Biochemist: How does an antibody grip a helical surface where exposed methionines lie among acidic and basic side chains? Our target is a bacterial four helix bundle protein, and the binder is an Fv.

Target: MAKIASHKELAVWNNAMDAAMKIFEMTKSFPVEEKYSMVDQMRRSSRSVAANLAEAWRRRRYEAAFTAKLNDAEAEATEVQTWIELAFRCGYVDQNAAAELDQAYEHIIGQIVTMIRQPEKWTVGDRTGGKG

Starting design: VH: EVQLQESGPSLVKPSQTLSLTCSVTGDSIEFRIWSWIRKFPGNKLEYMGYINYGGDTLYHPSLKSRISITRDTSKNQHYLQLSSVTTEDTATYYCANIQEGYWGEGTLVTVSA VL: DIVLTQSPATLSVTPGDSVSLSCRASQSVDEELHWYQQKSHESPRLLIKYASKLMSGIPSRFSGSGSGTDFTLSINSVETEDFGMYFCQQVDVFPLTFGGGTKLEIK

Computed backbone of the complex, before any changes:
């Protein structure tokens, strides 16, 4: 089995990056009064999913650190789903666009949950102690 | 509607560089991951690699020394180059976005003396 | 690389038959598996993503099941338009990989 050399080889990270770019594009059309509120929050949380996944990858030598960053990524993905629903209810996005992005984040959450439940698939056995 | 179209020479000589263009309409290429896949005679499919929103690439390890995927966002195109080709590189080449299931029509490239 | 083994290599059926196509992965890919149909001289058409999610516009006679290492594409009451090649693809870890295909042909 080929050894994964970079977080960029993880499908979940690529899915999170793609979804974040869809959020970026979608929020360009939101009303200007949302620029420093809903737009800012949606872009922050969507980008944080990918960032936390990359960080989890780099912390994979310590299962607890790996799992903690995955929990953070899951929480941010759930936050994005909340913002997508609010954007739909505010009339900023149509039903099909909202459903597509919600399903994308639901899939990402499923990937993260599976990684948390089977950390041995992703973690390495060499431990040298904790570090920040 | 998103559409992908491959273009380039259908015949390439051994040791030359195969060069293909994927033209995308209906979406901006800078916001998605774009892949190249080839189908050999005998129906074997091989994932070759991708270019992402930031211009970063990831290549199949067996092709890493010969492959280059690039893009021009102003033309909404991305490109495949495969150097030092042999007859074993004869295949139908597709550009695709895997997550959404968008595939080009494919272009057959024959490598022959 | 994750190897996907499809069976049978060829399946000969009469329109109206129901069939199941198998894809087996060399290691778990969870639900990260896609199914494609490819007819002669056409590009692959995504039928099912993530093992069981039917794509919009695909007839409901198609369904997918499985997780981990064993996956099945089912076609209930095959129609003449369904003949062609079927491929599975794992989308869990790069490089993404495809199965060798199953040819569905008229008996």
């Amino acid at each position: 089995m080929a050894k994964i050399a970079s977080h960029k080889e993880l499908a979940v990270w690529n899915n999170a990056m793609d979804a974040a770019m869809k959020i970026f594009e979608m929020t360009k059309s939101f009303p200007v009064e949302e620029k420093y509120s809903m737009v800012d929050q949606m872009r922050r949380s969507s980008r944080s999913v990918a960032a936390n996944l990359a960080e989890a990858w780099r912390r994979r030598r310590y299962e607890a650190a790996f799992t903690a960053k995955l929990n953070d990524a899951e929480a941010e993905a759930t936050e994005v789903q909340t913002w997508i629903e609010l954007a739909f209810r505010c009339g900023y996005v149509d039903q099909n666009a909202a459903a597509e992005l919600d399903q994308a984040y639901e899939h990402i959450i499923g990937q993260i949950v599976t990684m948390i439940r089977q950390p041995e698939k992703w973690t390495v056995g060499d431990r040298t102690g904790g570090k920040g | 509607e998103v559409q992908l179209q491959e273009s380039g020479p259908s015949l390439v000589k051994p040791s030359q560089t195969l060069s293909l263009t994927c033209s995308v309409t209906g979406d901006s290429i800078e916001f998605r991951i774009w892949s190249w896949i080839r189908k050999f005679p005998g129906n074997k499919l091989e994932y070759m690699g991708y270019i992402n929103y930031g211009g970063d690439t990831l290549y199949h390890p067996s092709l890493k020394s010969r492959i280059s995927i690039t893009r021009d966002t102003s033309k909404n195109q991305h490109y495949l180059q495969l150097s030092s080709v042999t007859t074993e590189d004869t295949a139908t080449y597709y550009c695709a976005n895997i997550q959404e299931g968008y595939w080009g029509e494919g272009t057959l490239v024959t490598v022959s003396a | 690389d994750i190897v996907l083994t499809q069976s049978p290599a060829t399946l000969s059926v009469t329109p109206g038959d129901s069939v199941s196509l198998s894809c087996r992965a060399s290691q778990s890919v969870d639900e990260e598996l896609h199914w494609y149909q490819q007819k002669s001289h056409e590009s692959p058409r995504l039928l099912i993503k993530y093992a069981s999610k039917l794509m919009s516009g695909i007839p409901s006679r198609f369904s997918g099941s499985g997780s981990g290492t064993d996956f099945t594409l089912s076609i209930n009451s095959v129609e003449t338009e369904d003949f062609g090649m079927y491929f599975c693809q794992q989308v869990d870890v790069f490089p993404l990989t495809f199965g060798g295909g199953t040819k569905l042909e008229i008996k």

Structural biologist: It has to cover greasy patches while accommodating the charges beside them. Every structure and binding effect we discuss is computed, not measured. Numbering is sequential along each chain; H: and L: mark the binder's heavy and light chains, and target residues have no prefix.

Biochemist: What does H:I33P + L:E32I + L:Y50R do in the first round?

Structural biologist: Predicted affinity decreases sharply. Originally H:I33 rests against N14, L:E32 hydrogen-bonds to H107 and Q111, and L:Y50 lies against H107. The variant cannot be placed reliably, so any explanation is inference, but isoleucine cannot make those hydrogen bonds, and proline may distort CDR-H1.

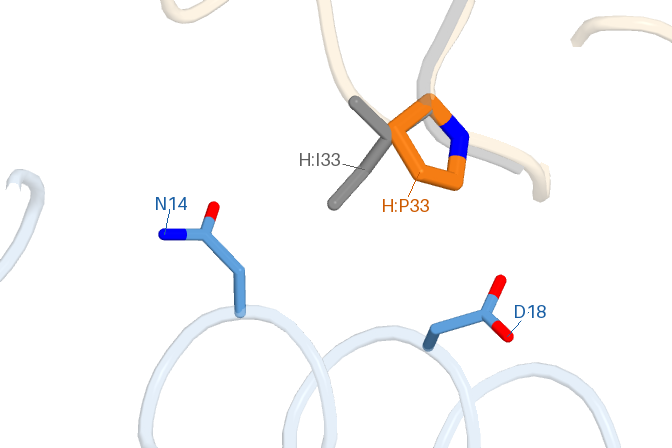
H:I33P overlaid on the earlier pose near N14 and D18, with the old side chain gray, the new one orange and target residues blue. These views use one predicted model apiece and draw its polar contacts as dashes; the text follows the consensus of the predictions, so the two can differ.

Biochemist: And H:F31P + H:Y53G + L:F94H?

Structural biologist: It ranks lower than the start, and its geometry is uncertain. H:F31 normally covers M21, F24 and E25, H:Y53 covers M17 and M21, and L:F94 meets E9, A11 and N14. Stripping two aromatic rings from the methionine patch plausibly costs hydrophobic contact.

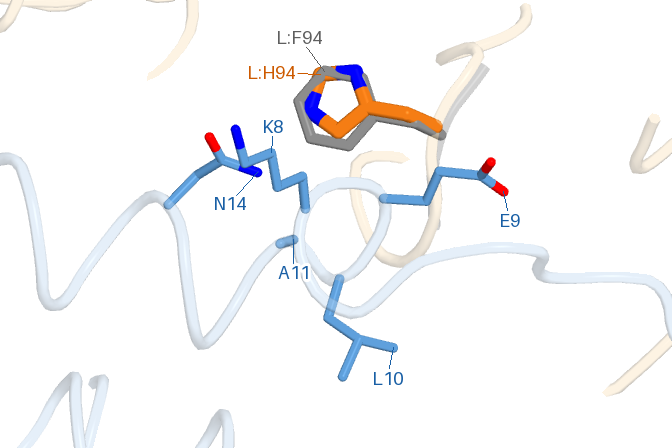
L:F94H beside E9, A11 and N14.

Biochemist: What about H:Q99N + H:E100R + L:D92L, in CDR-H3 and CDR-L3?

Structural biologist: The predicted effect is positive, and this becomes the working design. H:Q99 only grazes the target, whereas H:N99 hydrogen-bonds to N15. H:E100R removes an acid close to the target's D18 and E100, though it trades a salt bridge with K22 for like-charge proximity. L:D92L gives up a salt bridge with K121 for nonpolar contact with M1 and W122, keeping its backbone hydrogen bond to A11. Elsewhere, L:Q27 and L:S28 gain hydrogen bonds to A2 and K121 respectively, while L:K53 loses one to Q103. No single substitution can take the credit.

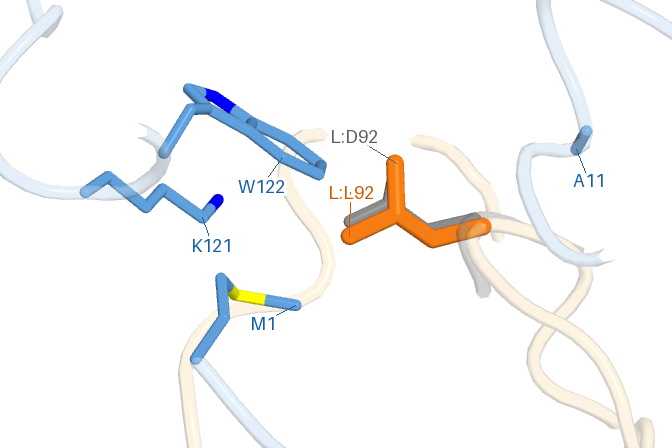
L:D92L among M1, A11, K121 and W122.

Biochemist: How does H:Y53I + L:E32Q + L:Y50T compare with that?

Structural biologist: It comes out far behind in the prediction, without a trustworthy pose. Smaller, branched side chains may fail to replace the tyrosine rings against M17, M21 and H107. Glutamine can still hydrogen-bond, but lacks the charge L:E32 presents to H107 and Q111.

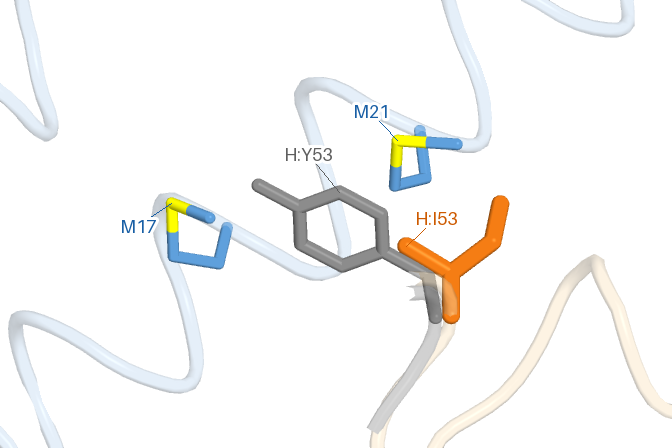
H:Y53I overlaid on the earlier pose, beside M17 and M21.

Biochemist: Suppose we take L:Y50L + L:K53R + L:L92I?

Structural biologist: That ranks far lower. CDR-L2 loses its ring against H107, which L:K53 only brushes. Isoleucine branches nearer the backbone than leucine and might fit M1 and W122 poorly, although the new contacts are unresolved.

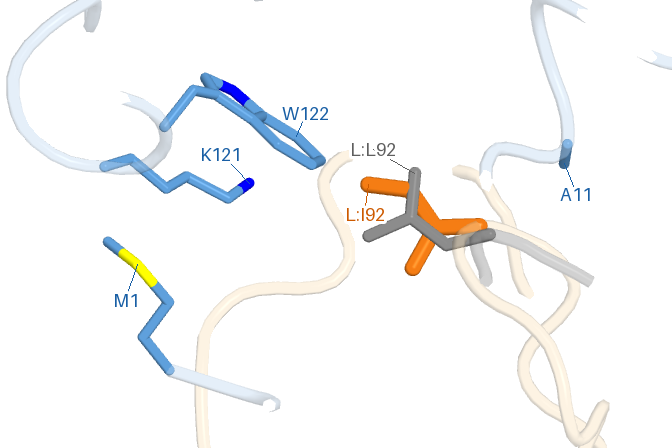
L:L92I with M1, A11, K121 and W122.

Biochemist: What happens with H:N52D + H:Y53F + L:F94Y?

Structural biologist: Predicted affinity increases, and all three enter the working design. The contacts don't explain why. Neither H:N52 nor H:D52 steadily touches the target, H:F53 still covers M17 and M21, and L:Y94 keeps the backbone hydrogen bond to E9 and the packing against E9, A11 and N14. L:Q27 even loses its packing against A2.

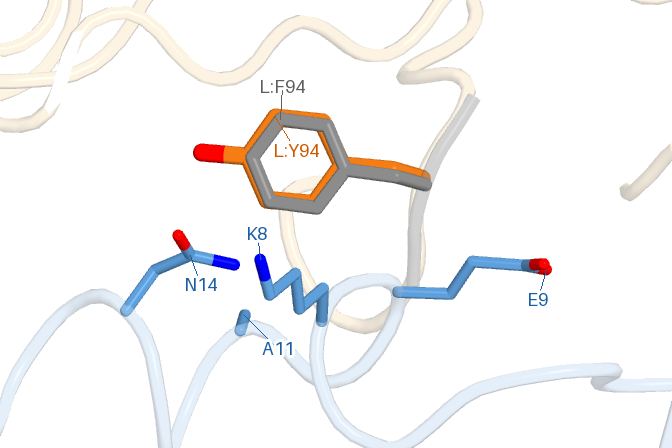
L:F94Y next to K8, E9, A11 and N14.

Biochemist: And L:D30G + L:L92E + L:Y94F?

Structural biologist: The predicted effect is strongly negative, leaving no dependable structure. Glycine removes the CDR-L1 side chain that touches T114 and forms a salt bridge with K121. Glutamate puts a charge where leucine meets M1 and W122. Either could matter, as could the hydroxyl lost from L:Y94.

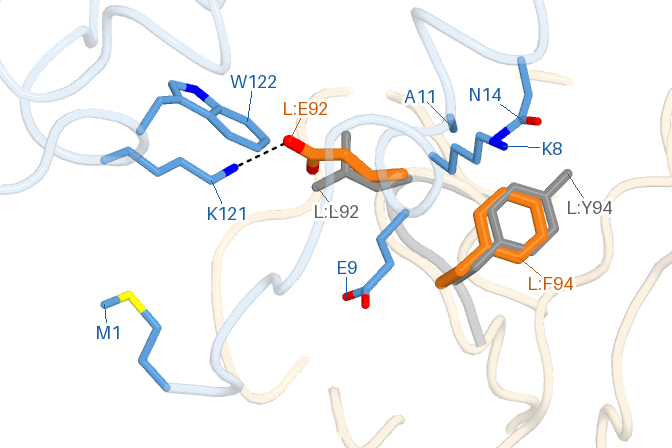
L:L92E + L:Y94F near M1, E9, A11, N14 and W122.

Biochemist: What about H:F31R + L:L92E + L:Y94F?

Structural biologist: This also ranks far lower, so keeping L:D30 is no rescue here. Arginine probably suits the M21 and F24 patch less than phenylalanine does, but its placement is unclear, and the two shared CDR-L3 substitutions might account for both rounds.

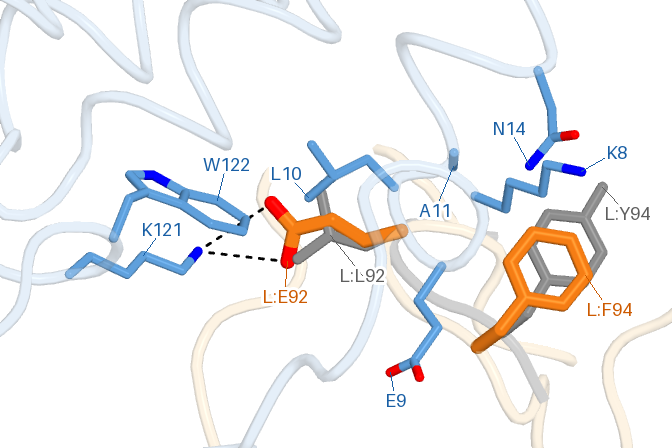
L:L92E + L:Y94F with E9, A11, N14, K121 and W122.

Biochemist: Where does L:D30G + L:V93I + L:Y94F land?

Structural biologist: Far behind the working design in the prediction. The acid facing K121 disappears again, and L:V93, which lies against W122, grows bulkier. With no reliable model, I cannot separate a lost salt bridge from crowding or the missing hydroxyl.

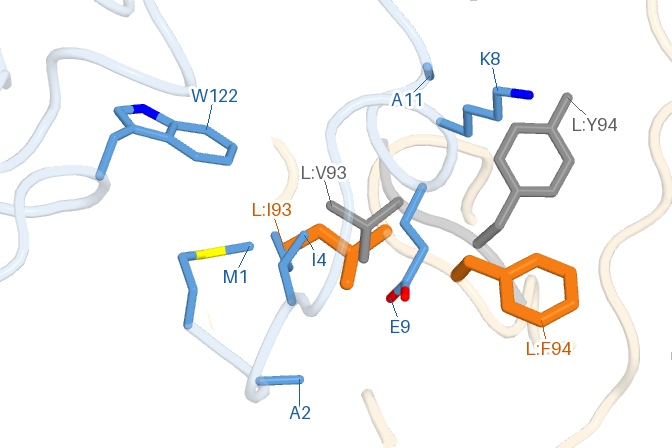
L:V93I + L:Y94F overlaid on the earlier pose near I4, E9, A11 and W122.

Biochemist: How about H:F53K + H:L58F + L:Y50F?

Structural biologist: Predicted affinity decreases steeply, and the binding geometry is undetermined. Lysine brings a charge to the position covering M17 and M21, which may be costly despite nearby D18. A larger ring also replaces H:L58 against E9, and the ring facing H107 loses its hydroxyl.

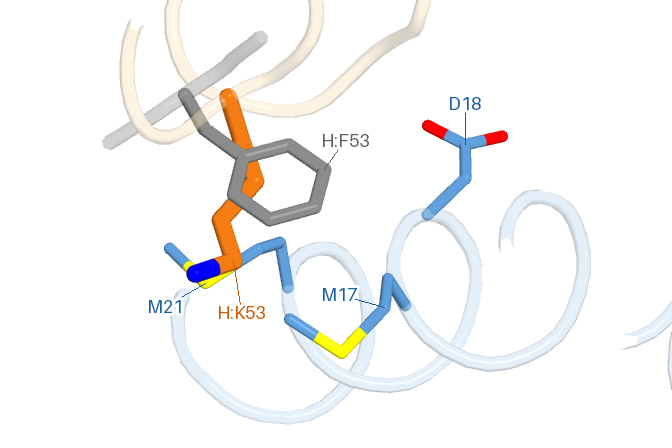
H:F53K beside M17, D18 and M21.

Biochemist: And a round with L:D30N + L:L92F + L:Y94H?

Structural biologist: It has a large negative predicted effect. Asparagine cannot preserve the salt bridge to K121, phenylalanine may crowd M1 and W122, and histidine offers E9, A11 and N14 a smaller ring. These remain guesses without a settled pose.

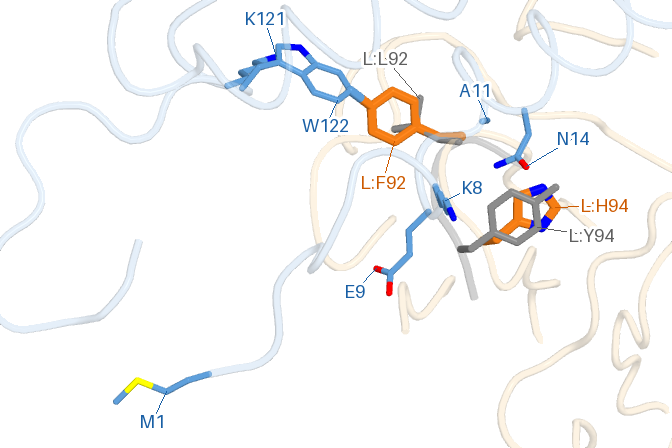
L:L92F + L:Y94H among M1, E9, A11, N14 and W122.

Biochemist: What comes of H:Y50H + H:R100K + L:E32N?

Structural biologist: The variant ranks much lower and cannot be positioned confidently. H:Y50 hydrogen-bonds to N14 and the backbone of K8, as L:E32 does to H107 and Q111, and shorter replacements may not reach. H:R100K keeps the positive charge near K22.

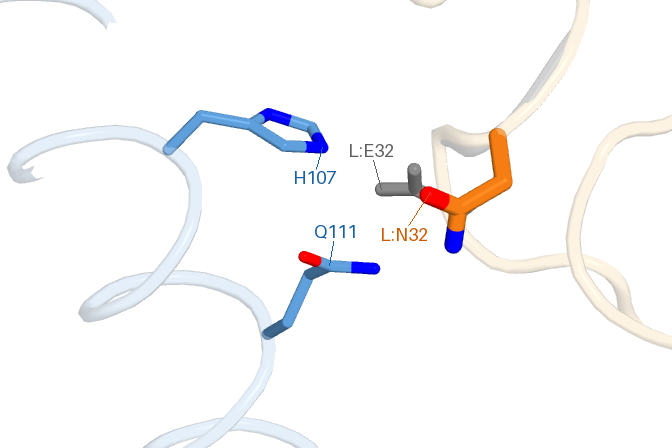
L:E32N overlaid on the earlier pose, facing H107 and Q111.

Biochemist: What about H:I33L + H:F53H + L:S28G?

Structural biologist: It comes out ahead in the prediction and becomes the working design. H:H53 retains contact with M17 and M21 while adding hydrogen bonds to the side chain and backbone of D18. A polar ring seems suited to this boundary between greasy and acidic surface, though its contribution isn't isolated. H:L33 still meets N14, and L:G28 keeps the backbone hydrogen bond to K121. Elsewhere, H:R100 gains a salt bridge with the target's E100, and L:Q27 settles against A2 again.

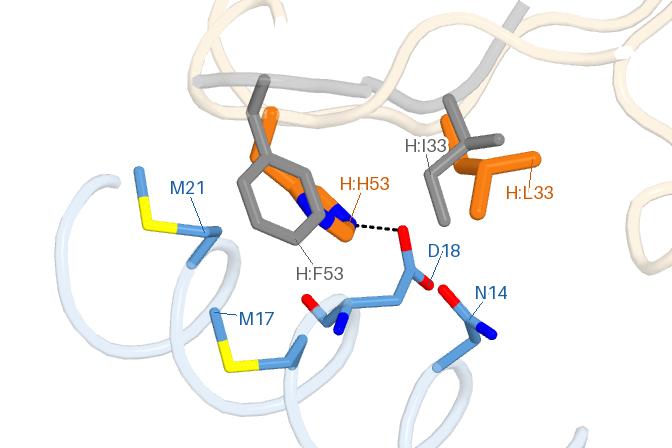
H:I33L + H:F53H with N14, M17, D18 and M21.

Biochemist: And H:H53Y + L:V93I + L:Y94F?

Structural biologist: Predicted affinity decreases greatly, with no convincing pose. Tyrosine may forfeit the bonds to D18, while L:V93 has only glancing contacts to lose. Yet H:Y53 and L:F94 both fit the starting interface, so contacts alone don't explain the size of the drop.

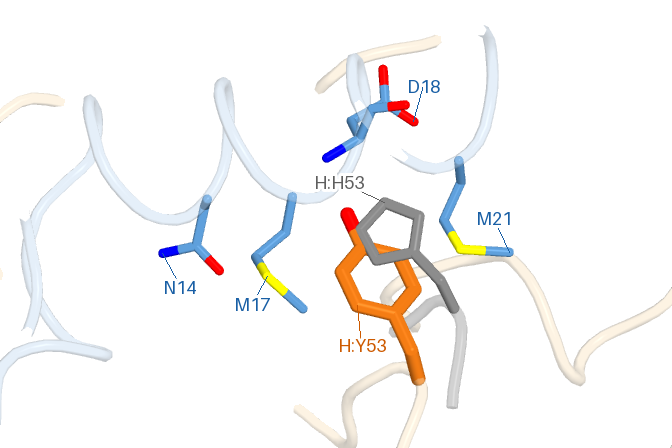
H:H53Y near N14, M17, D18 and M21.

Biochemist: Which design is best overall?

Structural biologist: The one from round thirteen, carrying H:I33L + H:N52D + H:Y53H + H:Q99N + H:E100R + L:S28G + L:D92L + L:F94Y. It ranks far higher than the start, with moderate confidence in its predicted interface.

Final design: VH: EVQLQESGPSLVKPSQTLSLTCSVTGDSIEFRLWSWIRKFPGNKLEYMGYIDHGGDTLYHPSLKSRISITRDTSKNQHYLQLSSVTTEDTATYYCANINRGYWGEGTLVTVSA VL: DIVLTQSPATLSVTPGDSVSLSCRASQGVDEELHWYQQKSHESPRLLIKYASKLMSGIPSRFSGSGSGTDFTLSINSVETEDFGMYFCQQVLVYPLTFGGGTKLEIK

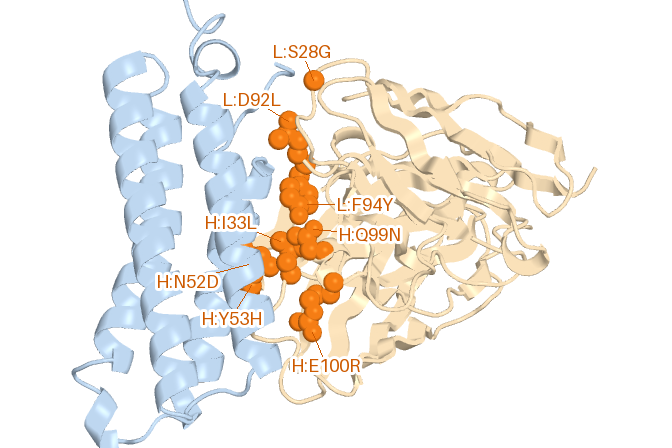
The whole final complex, with the target pale blue, the binder pale orange and side chains that differ from the start as orange spheres.

Biochemist: So what does this target want from a binder?

Structural biologist: The predictions favor rings over the methionine patch: phenylalanine at H:31, and histidine at H:53, where it also bonds to D18. They favor leucine at L:92 against M1 and W122, and tyrosines at L:94 against E9 and L:50 against H107. Around these sit hydrogen bonds from H:Y50, H:N99 and L:E32, and salt bridges from H:D56 to K8, L:D30 to K121 and H:R100 to the target's E100.

They disfavor combinations that strip those rings, put proline in CDR-H1, shorten H:Y50 or L:E32, or remove the acid at L:30. Because substitutions always come in groups here, each individual preference remains an inference.